User: A loop tryptophan stands out at this site on a DUF1905 domain-containing protein from Bacteroidota. How does my minibinder meet it?

Target: MEQLVKDEKLELKYQPGKGAWTYHIQIPNTKHIVGKWGSMKVSGTIDDYKIESHNLAKIGDQDKLISINSTIRKAINKSGGDTVTVTLYLQTSNEQITEKEVLETFKDSGVLTAFKKMPEEERNEIIGKIIPLKSEDKQVKMILKYIDQLSKNNN

Starting binder: QSSSAKFFRLRVQIEHVVRGSGNEELLEIALHAAENNPDLQSFLRQFLRNGSSVPVRSRADYKERYELNDEQVDALMFVLEQIRKSQ

The predicted pose of the binder on its target:
Amino acid sequence: MEQLVKDEKLELKYQPGKGAWTYHIQIPNTKHIVGKWGSMKVSGTIDDYKIESHNLAKIGDQDKLISINSTIRKAINKSGGDTVTVTLYLQTSNEQITEKEVLETFKDSGVLTAFKKMPEEERNEIIGKIIPLKSEDKQVKMILKYIDQLSKNNN
Amino acid sequence: QSSSAKFFRLRVQIEHVVRGSGNEELLEIALHAAENNPDLQSFLRQFLRNGSSVPVRSRADYKERYELNDEQVDALMFVLEQIRKSQ
Repeated sequence: MEQLVKDEKLELKYQPGKGAWTYHIQIPNTKHIVGKWGSMKVSGTIDDYKIESHNLAKIGDQDKLISINSTIRKAINKSGGDTVTVTLYLQTSNEQITEKEVLETFKDSGVLTAFKKMPEEERNEIIGKIIPLKSEDKQVKMILKYIDQLSKNNN
Repeated sequence: QSSSAKFFRLRVQIEHVVRGSGNEELLEIALHAAENNPDLQSFLRQFLRNGSSVPVRSRADYKERYELNDEQVDALMFVLEQIRKSQ
């Protein structure tokens, strides 16, 4: 993981009318980071609040932003204009989806029973095509493809 | 189960319902608005389980409750309608 800031004192900014971005922190020296929306995820802390996976937002040519929702603001007892201590690391690769998580998506969509009726070799092939994917977008698309196929087998 | 894994499951469920609607931009806006909003995620999970038993709220109420701008609340309402149609 790449360190973006460590124990950096930053302003929790308030800019009304920006929806989910009304409260945000601008992360210094990040304007040149390249990535698609949803692929620039960070982990770390804001004061004592732990961030496990949070998106950076690209706004034009500016340094990147991180949104600070009401849950975070309440947890750190701070709001716009306050100073927060920030440590953030850019995730250098997506977290790998586990087989358990794939099976849970099949359960959520009502196809887990159909999946379990398949021969073990076919089940392993499906899992083996999903887990190595490096992009959340590709993981979702592949899962949906198999959900469609498994839904037809339920019939 | 981590908050990231819970949102991934939610994303799969929503995309399953909404794909093919021709409005992938609205879907993306709604997902981005929900990703860092646990209250909105919880509501969407409830709505997915049984949208017909969830009280109807105004656009203004959703906008205020989930701290959304006009674009985001319109995207949310689009997703809610697609979920209701699927049920």

Expert: That tryptophan, target W37, meets binder helix 2, while helix 1 lies along the target's helices. Every structure and effect on binding here is computed rather than measured.

User: What does H32Y do in the first round?

Expert: Binder H32, in helix 2, rests against target W37 and hydrogen-bonds to it. With tyrosine, computed binding is about level, so histidine stays. The new ring touches target W21, W37 and A57 and bonds to W21, but binder N36 loses its bond to target S67, perhaps an even trade.

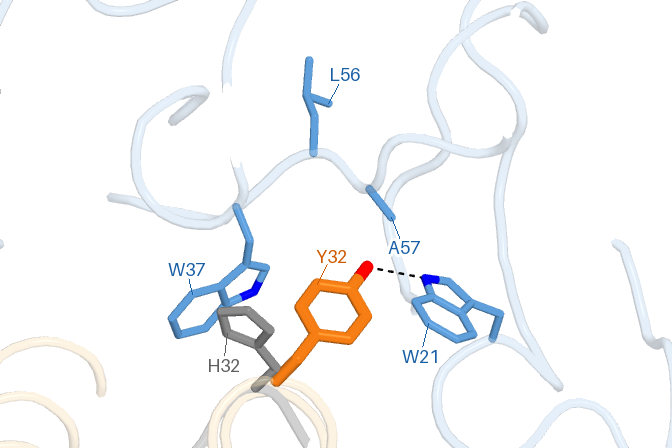
H32Y, with the old side chain gray, the new one orange and target W21, W37 and A57 blue. Throughout, dashed lines are the polar contacts of just the one model drawn; the text follows the consensus of the predictions, so the two can differ.

User: What about A5L/R11H/V12A in helix 1?

Expert: Binder A5 touches target E101, R11 forms salt bridges with target E136 and D137, and V12 sits against target T105 and V140. The variant comes out far behind in the prediction and is dropped. It has no reliable placement; lost charge pairing and packing may both contribute.

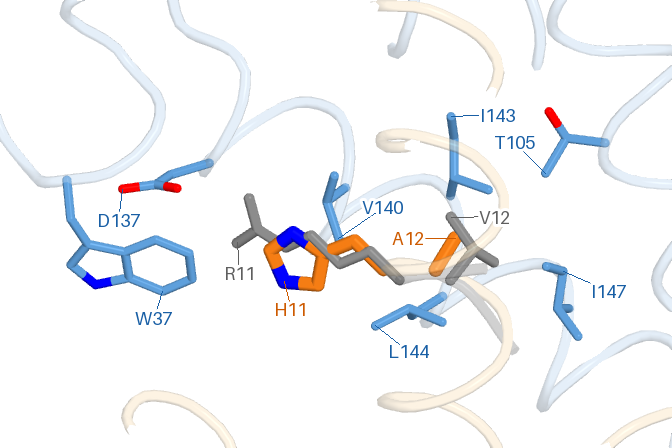
V12A and R11H, with target T105, D137 and V140.

User: And S3Q/S4A/H16R?

Expert: In helix 1, both serines only graze the target, while H16 lies against target L144 and I147. This variant is expected to be a stronger binder and becomes the running best. Q3 makes a backbone hydrogen bond with target E52, A4 touches target Q96, and R16 adds bonds to target S109. This round cannot separate their contributions.

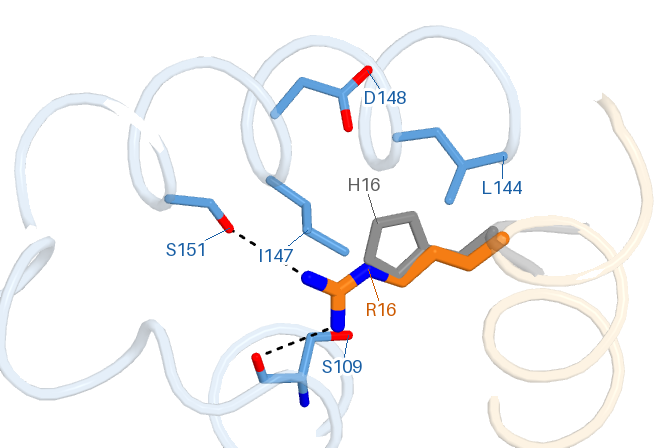
H16R, with target S109, L144 and I147.

User: On that design, what does H32M do?

Expert: Binder H32 leans on target W37. Computed binding hardly moves, and the substitution is left out. Methionine touches the same tryptophan, suggesting that this contact needs no ring.

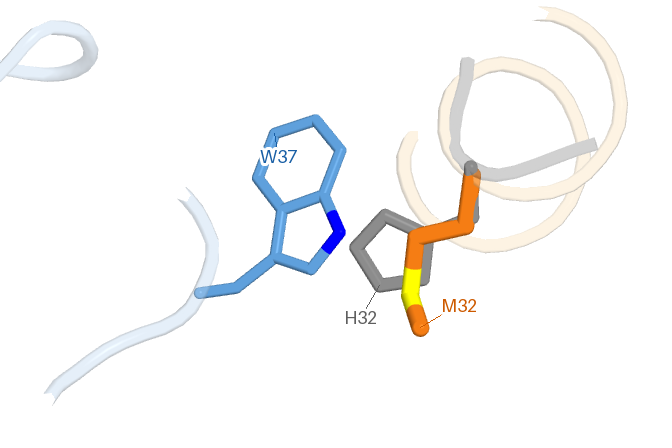
H32M beside target W37.

User: What happens with F8A?

Expert: Binder F8, in helix 1, nestles among target I97, T105, E136, Q139, V140 and I143. Computed binding goes down, so phenylalanine stays. Alanine reaches only I97 and E136, probably leaving this largely nonpolar pocket underfilled.

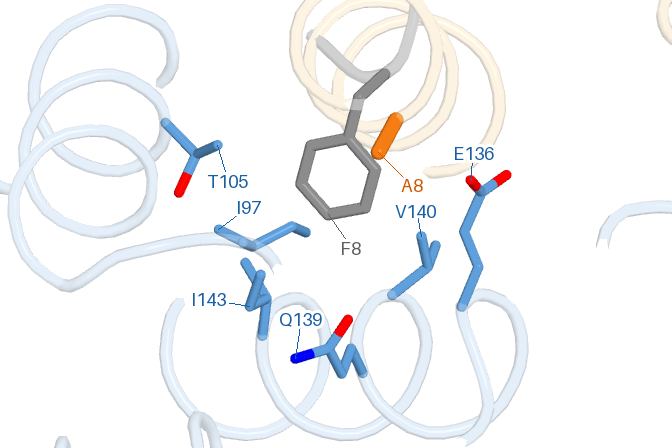
F8A, with target I97, E136, V140 and I143.

User: And Q72Y?

Expert: From helix 5, binder Q72 hydrogen-bonds to the backbone of target A20. The prediction is roughly a tie, leaving the running best unchanged. Tyrosine lies against A20 instead, and that packing may offset the missing bond.

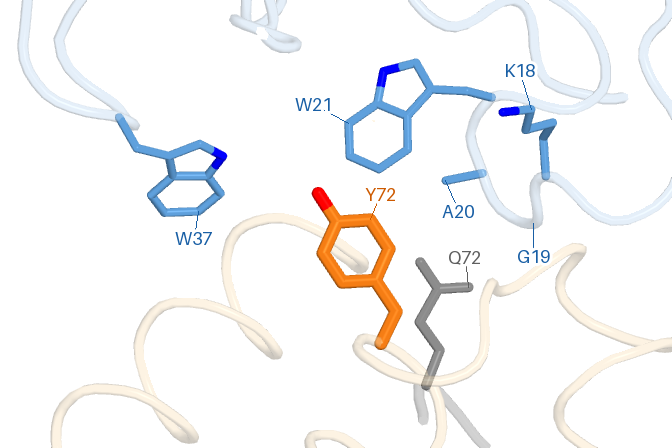
Q72Y, with target G19, A20 and W21.

User: How does P38N fare?

Expert: Binder P38, in helix 3, only brushes target N69 and T71. Expected binding is much the same, and proline is retained. Asparagine also only skims target N69, so the position seems peripheral.

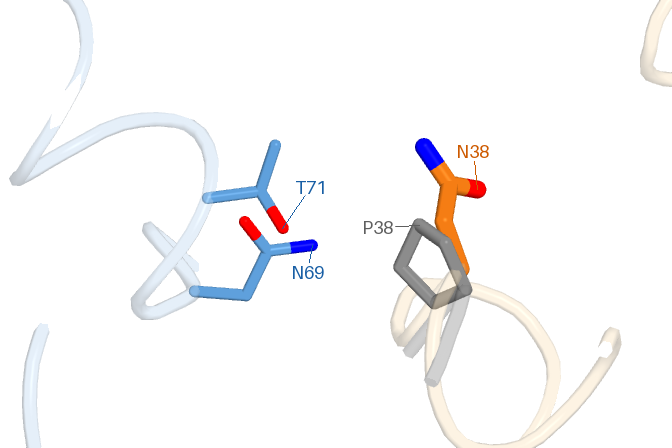
P38N near target N69 and T71.

User: What about H32L?

Expert: Binder H32 still rests on target W37. Leucine comes out about even in the prediction and is not adopted. It touches target W21 and W37; apparently several sizable side chains serve equally here.

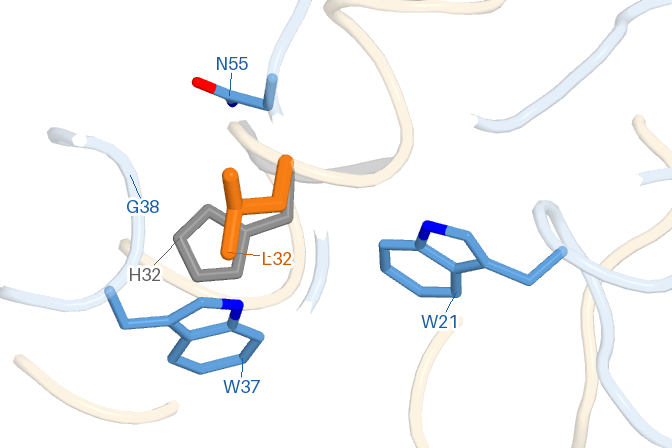
H32L, with target W21 and W37.

User: And V12K/E35M/N36S?

Expert: Binder V12 contacts target T105 and V140. E35, in helix 2, bonds to target W37, N55 and K41, and loop residue N36 meets target H54 and N69. Computed binding goes down sharply, and the set is discarded. No dependable bound arrangement emerges. Burying lysine's charge could be responsible, but no substitution is isolated.

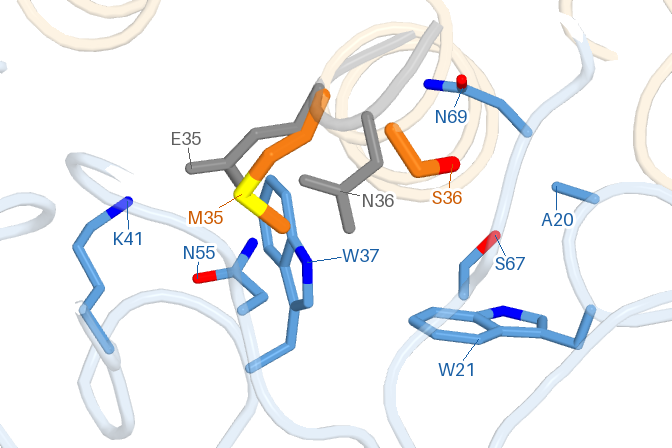
E35M and N36S laid onto the earlier design's pose, with target W37, K41, N55 and N69.

User: What does A5M/F8N/R11Y do?

Expert: Binder A5 touches target E101, F8 fills its pocket, and R11 pairs with target E136 and D137. The variant is expected to be a much weaker binder and is set aside. Its position on the target is uncertain, though a polar residue in the pocket and the loss of arginine's charge are plausible causes.

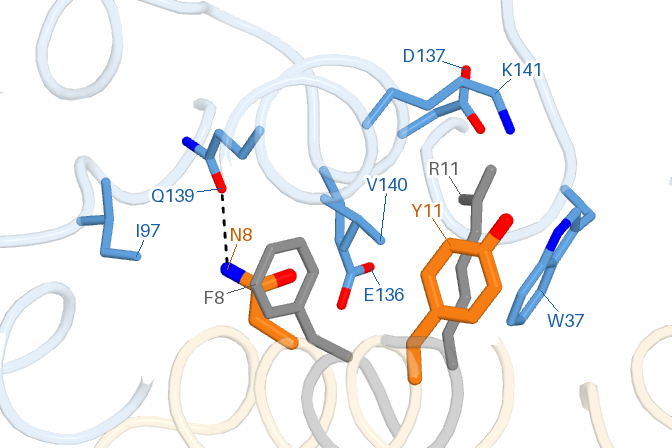
F8N and R11Y, with target I97, E136, D137 and V140.

User: What about E35A alone?

Expert: Binder E35 hydrogen-bonds to target W37 and N55 and forms a salt bridge with K41, while lying near the target's acidic E136. Alanine comes out ahead in the prediction and joins the running best. It still touches W37, while binder N36 gains bonds to target S67 and the N55 backbone, and binder V12 reaches target I143. Less repulsion and a closer fit probably outweigh the lost bonds.

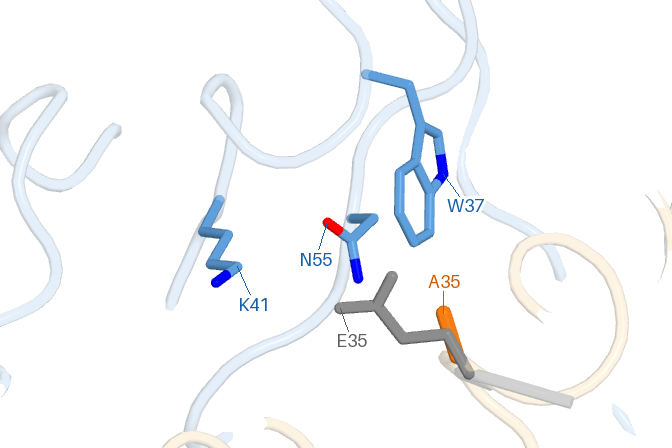
E35A, with target W37, K41 and N55.

User: And D39Y?

Expert: Binder D39, in helix 3, hydrogen-bonds to target T71. Computed binding goes down, so aspartate remains. Tyrosine scarcely meets target S70 and T71, and binder E67 loses its hold on S70. The ring seems to offer little in exchange.

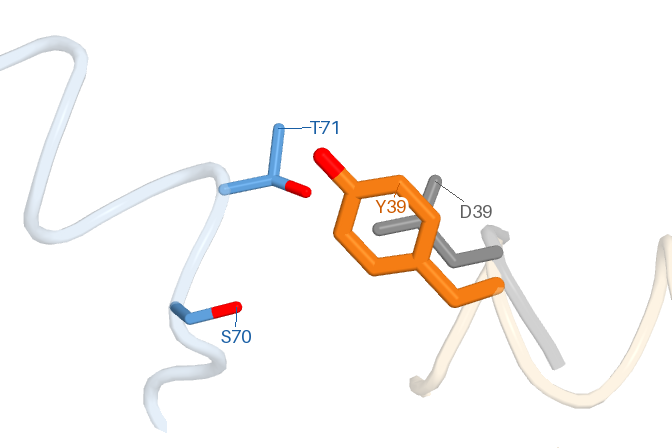
D39Y beside target S70 and T71.

User: How does N36H fare?

Expert: Binder N36 now hydrogen-bonds to target N55 and S67, with a backbone bond to target N69. This variant is expected to be a weaker binder and is not kept. Histidine touches target W21, N55 and S67 without those bonds, suggesting that asparagine's compact amide fits their geometry better.

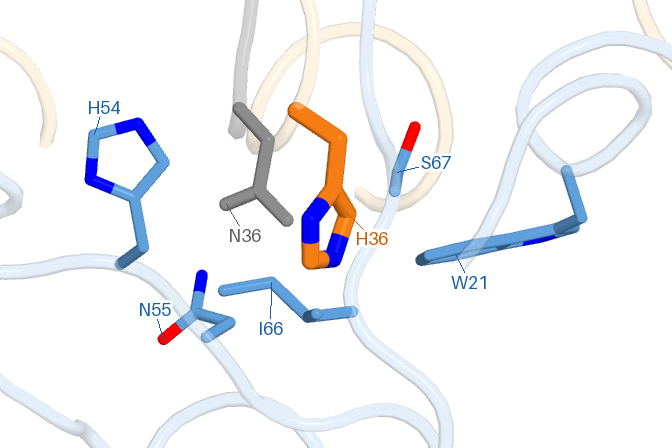
N36H, with target W21, N55 and S67.

User: What about N69D on the binder?

Expert: This loop asparagine bonds to the backbone of target G17 and touches G19. Aspartate comes out behind in the prediction, so asparagine stays. The G19 contact survives but the bond disappears, probably because aspartate cannot donate a hydrogen to a backbone carbonyl.

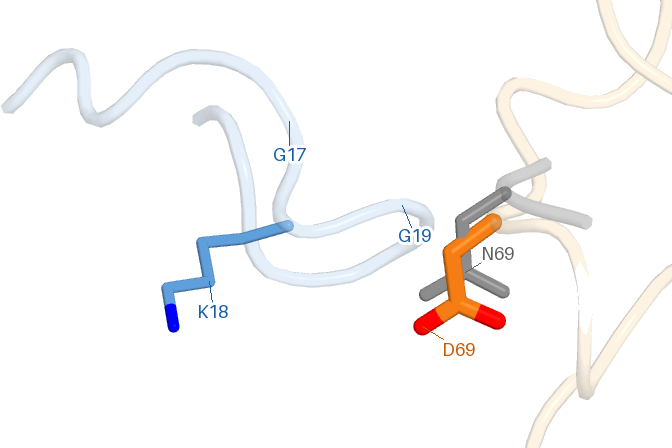
N69D, with target G17, K18 and G19.

User: What if R16H restores the original histidine?

Expert: Binder R16 bonds to target S109 and S151 and lies along L144 and I147. Computed binding is essentially unchanged, and arginine stays. Histidine keeps only the L144 contact, so the contacts do not explain the tie. The earlier gain from S3Q/S4A/H16R may therefore not depend on arginine.

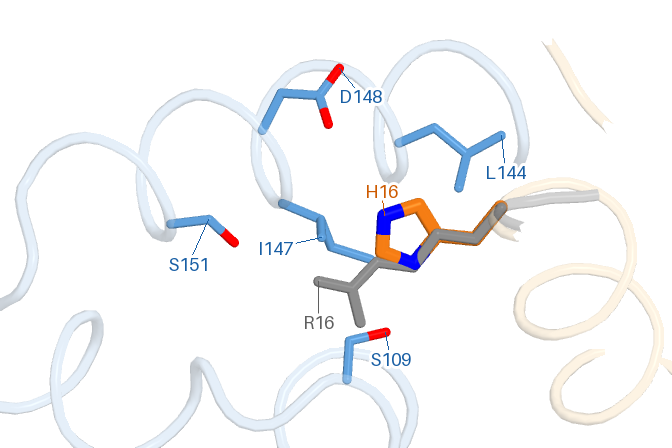
R16H, with target S109, L144, I147 and S151.

User: And Q13H?

Expert: Binder Q13, in helix 1, rests against target D108. Computed binding goes down, so glutamine is kept. Histidine adds a hydrogen bond to D108, but binder V12 loses target I143 and binder R16 loses its bond to the target's S109 backbone. The helix may shift to accommodate the ring.

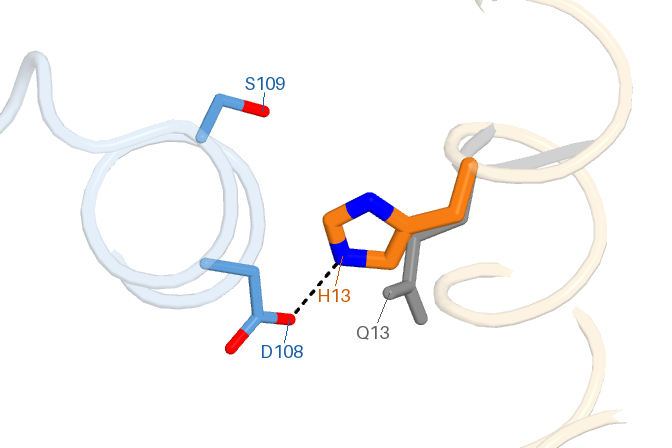
Q13H beside target D108 and S109.

User: Which design is best overall?

Expert: The one carrying S3Q/S4A/H16R/E35A. It is expected to be a much stronger binder than the start, with a confidently modelled interface.

Final binder: QSQAAKFFRLRVQIERVVRGSGNEELLEIALHAAANNPDLQSFLRQFLRNGSSVPVRSRADYKERYELNDEQVDALMFVLEQIRKSQ

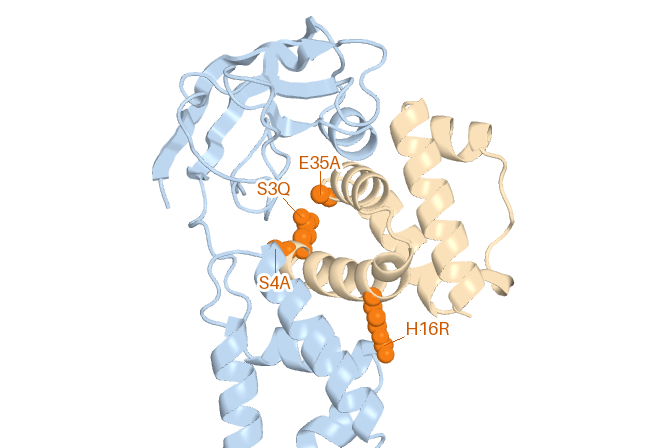
The final complex, with the target pale blue, the binder pale orange and the side chains of S3Q/S4A/H16R/E35A as orange spheres.

User: What does this target want from a binder?

Expert: On helix 1, the predictions favor a large nonpolar side chain at binder position 8 and glutamine over histidine at 13. Binder V12 adds nonpolar packing, and R9, R11 and R19 pair with target acids, though none of these four is changed alone.

Elsewhere they favor compact hydrogen-bonding residues, namely binder N36, D39 and N69, and a small neutral residue at 35. Binder positions 16, 32, 38 and 72 tolerate the alternatives tried.

They disfavor emptying the pocket around binder F8, placing an acid near target E136, swapping the short polar side chains at 36 and 39 for rings, and removing the hydrogen-bond donor that faces target G17.